# Designing a nanobody against a Leucothrix chalcone isomerase domain-containing protein

The target is a chalcone isomerase domain-containing protein from Leucothrix.

Target sequence: MKYVLTLTSLLFLLVSFNASATTNHLKTVGKAEMRWLLFPLYQVELKTADGRYQQNQYPQTLDILYRRNIDKQDLLTATDNQWQRLGIGMAQRQQWITQLGSIWPSIKRGDKLGFNIAADGSNNFSYNGKNIGGVNDAKFGESFLAIWLSPKTSQPGVRQLLIGLTN

Starting nanobody, numbered sequentially along the chain: QVQLQESGGGLVQSGGSLRLSCAASRNIDSFLSVGWYRQAPGNQRELVASITSSGLTIYVDSVKGRFTISRDIAENTVYLQMNSLNPEDTAVYYCKGFLIALGGFLSYWGKGTQVTVSS

Structure prediction before any mutation:
Amino acid sequence: MKYVLTLTSLLFLLVSFNASATTNHLKTVGKAEMRWLLFPLYQVELKTADGRYQQNQYPQTLDILYRRNIDKQDLLTATDNQWQRLGIGMAQRQQWITQLGSIWPSIKRGDKLGFNIAADGSNNFSYNGKNIGGVNDAKFGESFLAIWLSPKTSQPGVRQLLIGLTN
Amino acid sequence: QVQLQESGGGLVQSGGSLRLSCAASRNIDSFLSVGWYRQAPGNQRELVASITSSGLTIYVDSVKGRFTISRDIAENTVYLQMNSLNPEDTAVYYCKGFLIALGGFLSYWGKGTQVTVSS
Repeated sequence: MKYVLTLTSLLFLLVSFNASATTNHLKTVGKAEMRWLLFPLYQVELKTADGRYQQNQYPQTLDILYRRNIDKQDLLTATDNQWQRLGIGMAQRQQWITQLGSIWPSIKRGDKLGFNIAADGSNNFSYNGKNIGGVNDAKFGESFLAIWLSPKTSQPGVRQLLIGLTN
Repeated sequence: QVQLQESGGGLVQSGGSLRLSCAASRNIDSFLSVGWYRQAPGNQRELVASITSSGLTIYVDSVKGRFTISRDIAENTVYLQMNSLNPEDTAVYYCKGFLIALGGFLSYWGKGTQVTVSS
């Protein structure tokens, strides 16, 4: 605390360009925590430019803080299952899962996986703050977020919290 | 890619015992729970017992005191010790691994092992 000036000065030197940083402009729409019995599994947060959710209005960022280890193959399998449930066709799922297999690492407890759709509609994943790539397909970003944000999501309570309808 | 393989089923007389094994192709600690389910002909698949990653066990009332679920993390195997079997325990027994990833639940099932209890 007595080094607050030093930390502030360090942050001010590193953040003196932050007036142009995009993350400083995103506002939380909602947060949710997924639990099973007494076990916290992950926390998820949706952010937008104005803190309101509107379908197909970008930028949108979904940040996931994991509370358990998850192998990459399980992440891919879970994504494919959710897309199948949402009605996405097999050919499209196979194409996207293949690309995700080259992007995603396995998750360790405490890791953060972020997903951003920029204002221009391009998408990108981050892993613990590091850019790890995106999928160059205009349909991918919304389809990935639909896992949580579709009215047909398998987790309607999580959706309501993420889009700011229930606190 | 994840495989669960059950073994230890068979024919046993009423009052007898069997031990089922569920061998996983990966670290069983990666699941939130591993459980046993059973399905008799004409019935829906029902939970029998499960064990969580922290070791919490759950049993359906009809098997409490007779069945014990356990695990060997080093061998990636979950066991179901079934004692005092009766003909109503006759079913195909399935192993299920359960976890959550990326906004949803994920289940892996074994192919099942037949348990037949004769009177």

All structures and binding effects described here come from computer prediction, not laboratory measurement.

## The CDR1 and CDR3 loops

Step 1. Do F31A, L32F and I100L favour or disfavour binding?

Prediction: They disfavour it. They shrink one CDR1 side chain, enlarge its neighbour and move a branch in CDR3. Neither the start nor this variant docks convincingly, so contacts offer no explanation.

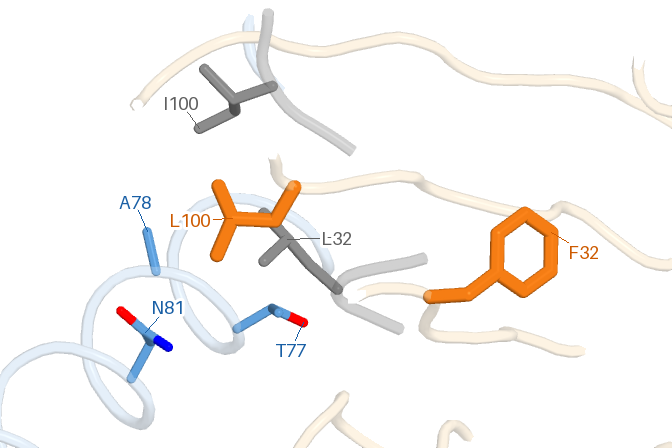
I100L and L32F near target Thr77, Ala78 and Asn81, with the old binder overlaid on the new pose (old side chains gray, new orange, target blue). In every panel, a dashed line is a polar contact in that particular model; the text goes by what most predictions agree on, which may be fewer bonds.

Step 2. Do L32P, L102V and L106I strengthen binding?

Prediction: No, binding weakens. Proline restricts the CDR1 backbone, and two CDR3 leucines become beta-branched. Placement is again too uncertain to show why, and the start remains the parent sequence.

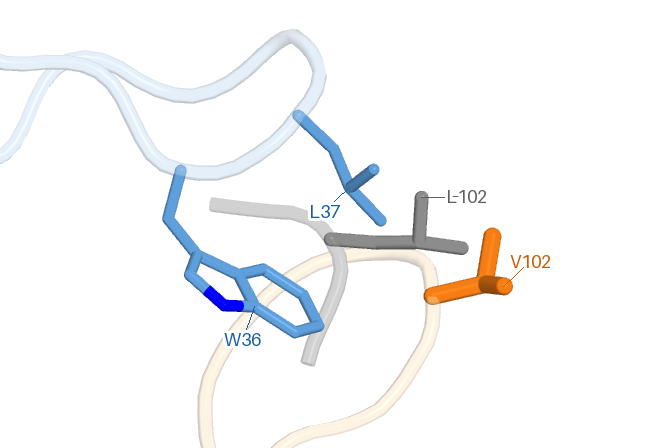
L102V near target Trp36 and Leu37, with the old binder overlaid on the new pose.

Step 3. Does F98M help, hurt or make no difference?

Prediction: It helps. The nanobody now adopts a credible pose, with CDR3's Met98 against target Trp36. A flexible methionine may fit beside that bulky ring more easily than phenylalanine. F98M enters the parent sequence.

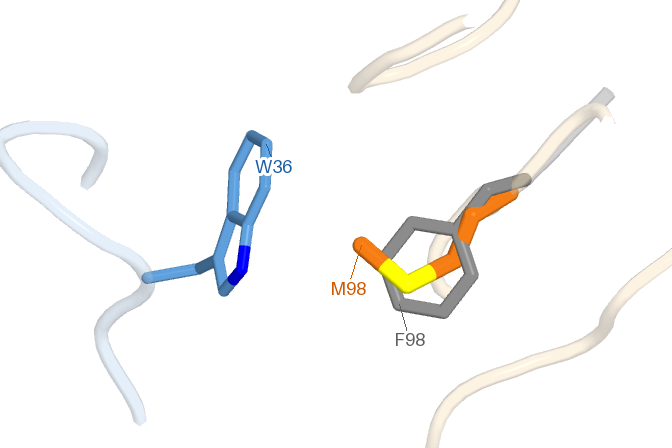
F98M beside target Trp36.

Step 4. Does a variant with L102I, F105W and Y108F outperform the parent sequence?

Prediction: No, it falls far short. In the parent's CDR3, Leu102 nestles among target residues including Leu75, Ile147 and Trp148. Binder Phe105 meets target Met34, Trp36 and Leu41, while binder Tyr108 hydrogen-bonds to target Asp74. The substitutions reshape two hydrophobic contacts and remove a hydroxyl, and no reliable pose remains. Any of them could be responsible.

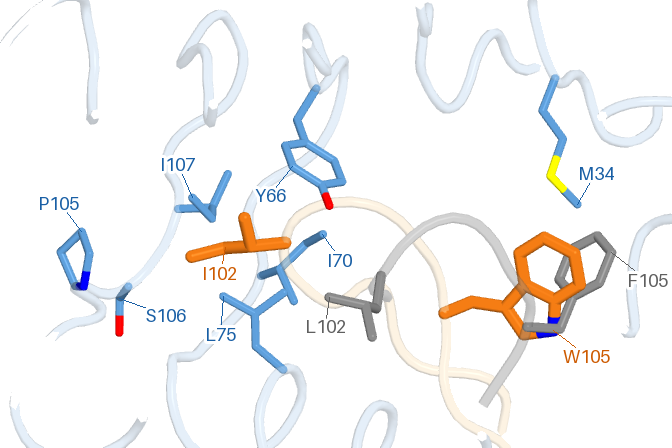
L102I and F105W overlaid on the earlier pose, with target Met34, Tyr66, Ile70, Leu75, Pro105, Ser106 and Ile107.

Step 5. Are S30D, A101P and G103P favourable or unfavourable for binding?

Prediction: They are strongly favourable. Binder Ala101 only grazed target Ile70, Asp74 and Ala78, whereas Pro101 rests against them and forms a backbone hydrogen bond to target Tyr66. Binder Pro103 trades glycine's backbone bond to target Tyr42 for one to Gln82, and contacts Ile147, Trp148 and Gln155.

In CDR1, Asp30 only brushes target Arg68, as serine did, but binder Asp29 gains a backbone bond to it. The prolines plausibly stiffen CDR3 while adding nonpolar surface, although the gain belongs to the trio. All three are kept.

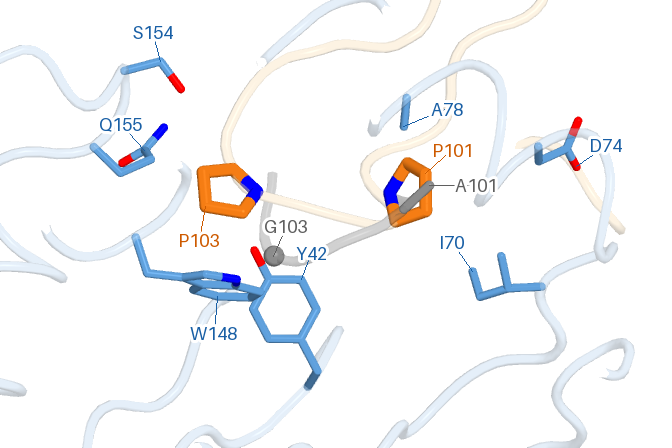
G103P and A101P with target Tyr42, Ile70, Asp74, Ala78, Trp148, Ser154 and Gln155.

## Around target Asp74 and Arg68

Step 6. Does Y108I bring stronger binding than the parent sequence?

Prediction: No, binding weakens sharply. Binder Tyr108 both leans on target Asp74 and hydrogen-bonds to it. Isoleucine has neither ring nor hydroxyl, and the docking becomes uncertain. This lone substitution points to tyrosine as an anchor.

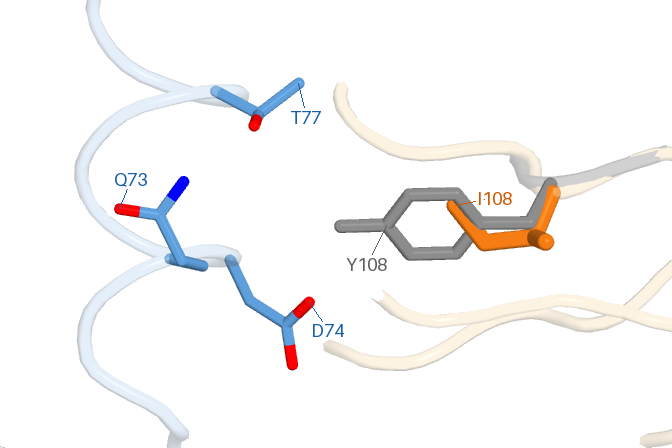
Y108I overlaid on the earlier pose, with target Gln73, Asp74 and Thr77.

Step 7. Is the combination of D30V, F105L and Y108F helpful, harmful or neutral?

Prediction: It is very harmful. None of the new residues holds a consistent target contact, so binder Phe105's packing on target Trp36 and Tyr108's bond to Asp74 both disappear. The missing hydroxyl would fit steps 4 and 6, but Y108F is never tried alone.

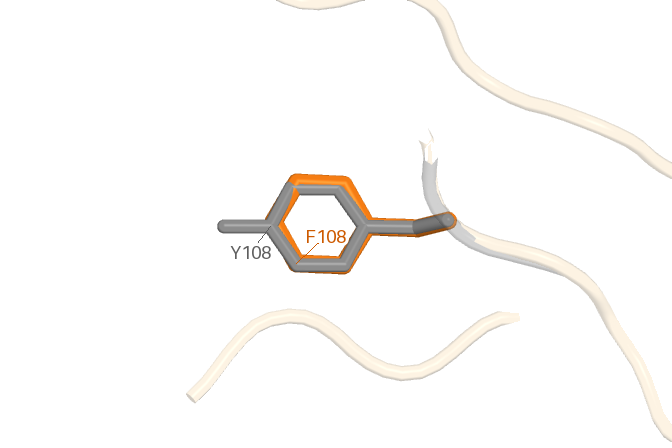
Y108F with the old binder overlaid on the new pose, and no target residue close enough to draw.

Step 8. Is it true that D29S outperforms the parent sequence?

Prediction: No, the two are about level. Ser29 keeps this CDR1 position's hydrogen bond to target Arg68. Because the bond uses the backbone, the side chain probably matters little. The parent sequence retains Asp29.

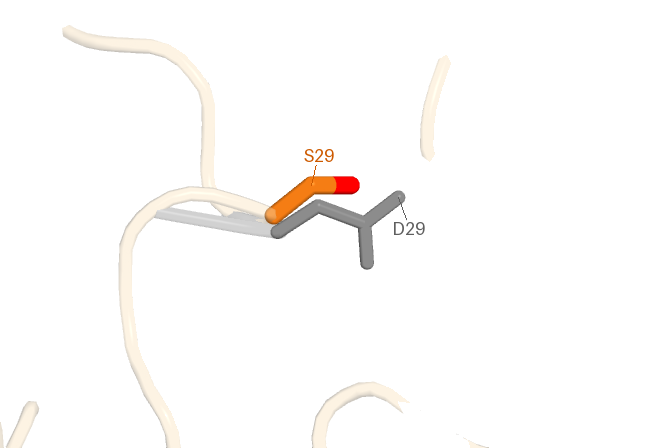
D29S, with no target residue close enough to draw.

## CDR2 and the target's aromatic residues

Step 9. Which way do T52I, S53I and L56S move binding?

Prediction: They favour it. In CDR2, Ile52 preserves threonine's contacts with target Trp36 and Phe39, and Ile53 settles against Phe39, which serine hardly reached. Nonpolar side chains should suit these rings, though no substitution is isolated. Binder position 56 has no lasting contact either way.

Elsewhere, binder Asp30 gains a backbone bond to target Arg68, while binder Leu32 leaves target Phe39 and binder Phe105 leaves target Trp36. All three substitutions join the parent sequence.

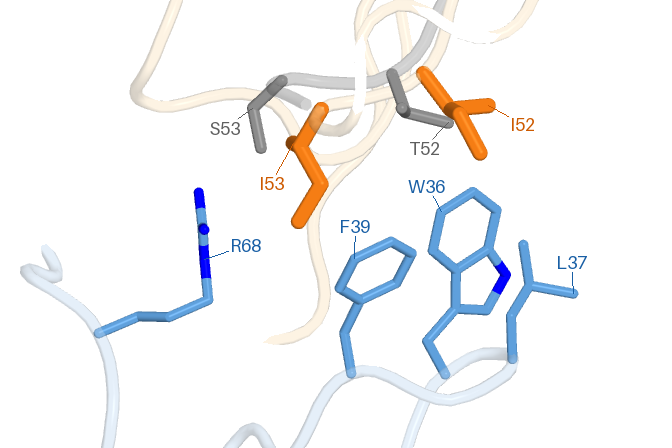
T52I and S53I with target Trp36, Leu37, Phe39 and Arg68.

Step 10. Does binding grow stronger with F31Y, I53R and L102S?

Prediction: No, it becomes much weaker. Binder Ser102 scarcely reaches target Tyr42 and Trp148, where leucine packed on Ala78, Thr79 and Trp148. Binder Arg53 still meets target Phe39 but brings positive charge near Arg68, and binder Tyr31 loses phenylalanine's faint contact with that arginine. CDR3's backbone bonds to target Tyr66 and Ser154 also go. Lost packing and repulsion may both contribute.

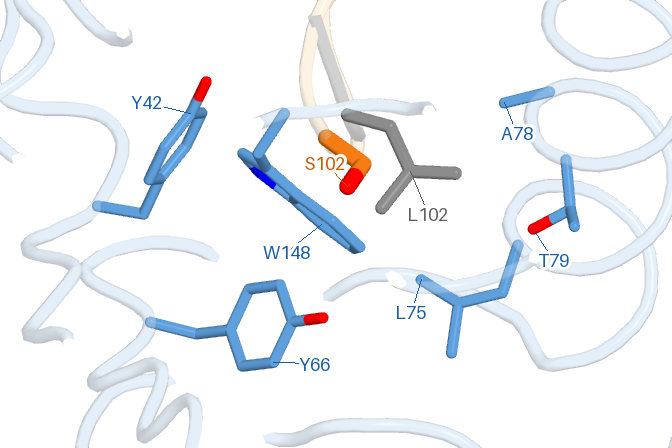
L102S with target Tyr42, Tyr66, Leu75, Ala78, Thr79 and Trp148.

Step 11. Do F31V, I100V and L106G help, hurt or leave binding unchanged?

Prediction: They hurt badly. In the parent sequence, Ile100 lies against target Trp36 and Leu41, and Leu106 against target Asp74 and Thr77, while Phe31 is peripheral. All three side chains shrink, and the pose becomes unreliable, perhaps because too much packing surface is removed.

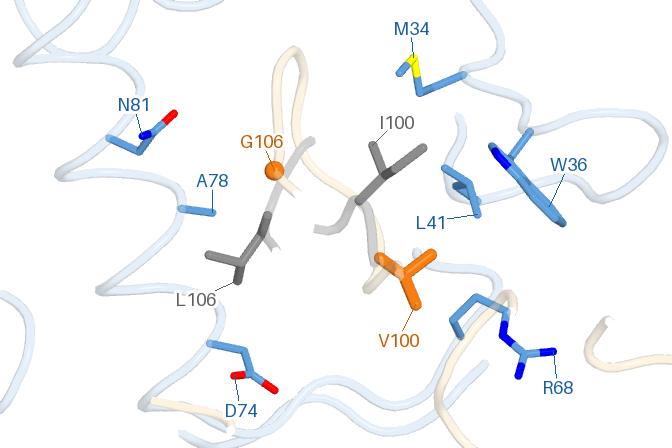
I100V and L106G with target Met34, Trp36, Leu41, Arg68, Asp74, Ala78 and Asn81.

Step 12. Does the F31R, I100L and P101D variant beat the parent sequence?

Prediction: No, it does far worse and has no dependable pose. Binder Pro101 sat against target Ile70, Asp74, Leu75 and Ala78, a mostly nonpolar, partly acidic setting likely to resist aspartate. Binder Arg31 might also repel target Arg68, and Leu100 reshapes the contact with target Trp36 and Leu41. These effects cannot be separated.

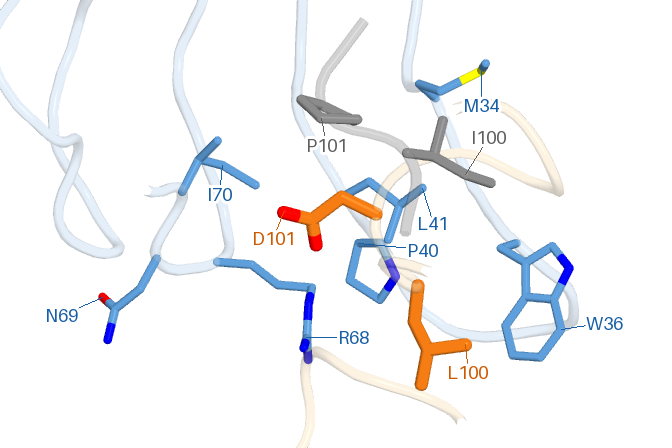
P101D and I100L overlaid on the earlier pose, with target Met34, Trp36, Pro40, Leu41, Arg68, Asn69 and Ile70.

## The CDR1 edge and the CDR3 tip

Step 13. Does S33D favour or disfavour binding?

Prediction: It does neither. CDR1's Asp33 touches target Trp36 more fully than serine does, but a carboxylate probably gains little from that ring. Ser33 stays.

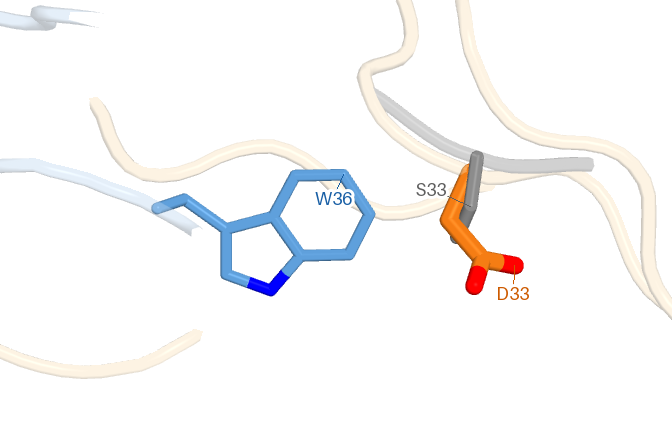
S33D beside target Trp36.

Step 14. Do R26Y, L32V and M98I produce stronger binding?

Prediction: No, binding drops steeply. CDR1's Arg26 formed salt bridges with target Asp71 and Asp74. Tyrosine touches Asp71 and hydrogen-bonds to target Asn69's backbone, but supplies no charge. Binder Val32 keeps target Trp36 and Leu41 while losing Arg68, and binder Ile98 loses methionine's contact with Trp36. The new contacts apparently cannot offset these combined losses.

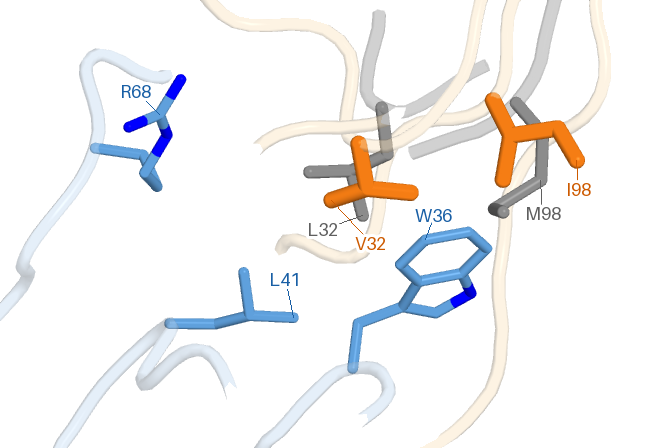
L32V and M98I with target Trp36, Leu41 and Arg68.

Step 15. Do D30F, P103M and G104L rate as helpful, harmful or neutral?

Prediction: They are harmful, despite wider contact. Binder Phe30 meets target Asn69, Ile70 and Asp71, removing a like-charge pairing with Asp71 but losing the backbone bond to Arg68. Binder Met103 extends to target Tyr42 and Val158, and Leu104 reaches target Gln82, Arg85 and Ser154.

CDR3's backbone bonds to target Gln82 and Ser154 shift to neighbouring binder residues, and Pro101's bond to target Tyr66 is lost. Replacing proline and glycine may disturb the loop's shape.

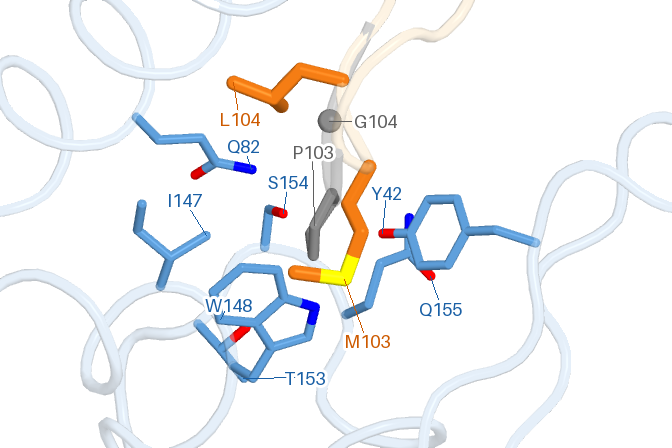
P103M and G104L with target Tyr42, Gln82, Ile147, Trp148, Thr153, Ser154 and Gln155.

## What this target wants

The best design is that of step 9, carrying S30D, T52I, S53I, L56S, F98M, A101P and G103P. It has a confidently modelled interface and is predicted to bind far better than the start.

Final sequence: QVQLQESGGGLVQSGGSLRLSCAASRNIDDFLSVGWYRQAPGNQRELVASIIISGSTIYVDSVKGRFTISRDIAENTVYLQMNSLNPEDTAVYYCKGMLIPLPGFLSYWGKGTQVTVSS

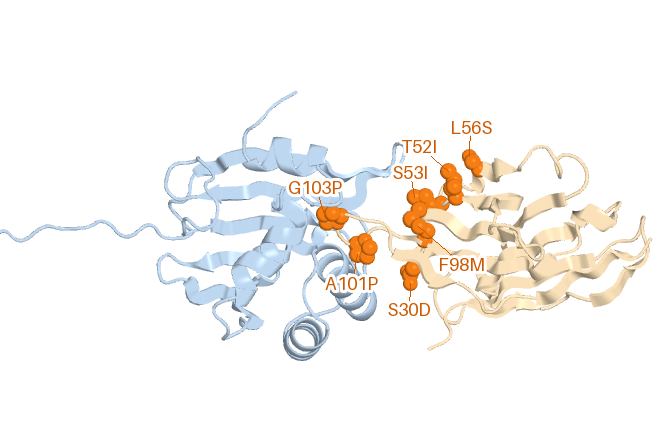
The final complex, with the target pale blue, the binder pale orange and side chains changed from the start as orange spheres.

The predictions favour nonpolar side chains around target Trp36, Phe39 and Leu41, supplied by binder Leu32, Ile52, Ile53, Met98 and Ile100. They also favour a CDR3 tip of Pro101, Leu102, Pro103 and Gly104, which packs around target Ala78 and Trp148 and makes backbone bonds to Tyr66, Gln82 and Ser154. Target Asp74 suits a salt bridge from binder Arg26, a hydrogen bond from Tyr108 and packing from Leu106.

Single substitutions support Met98 and Tyr108 most directly and suggest some freedom at binder positions 29 and 33. On the less certain evidence of grouped substitutions, the predictions discourage shrinking CDR3's hydrophobic side chains, placing an acid at position 101, adding positive charge near target Arg68, and trading the tip's proline and glycine for bulk.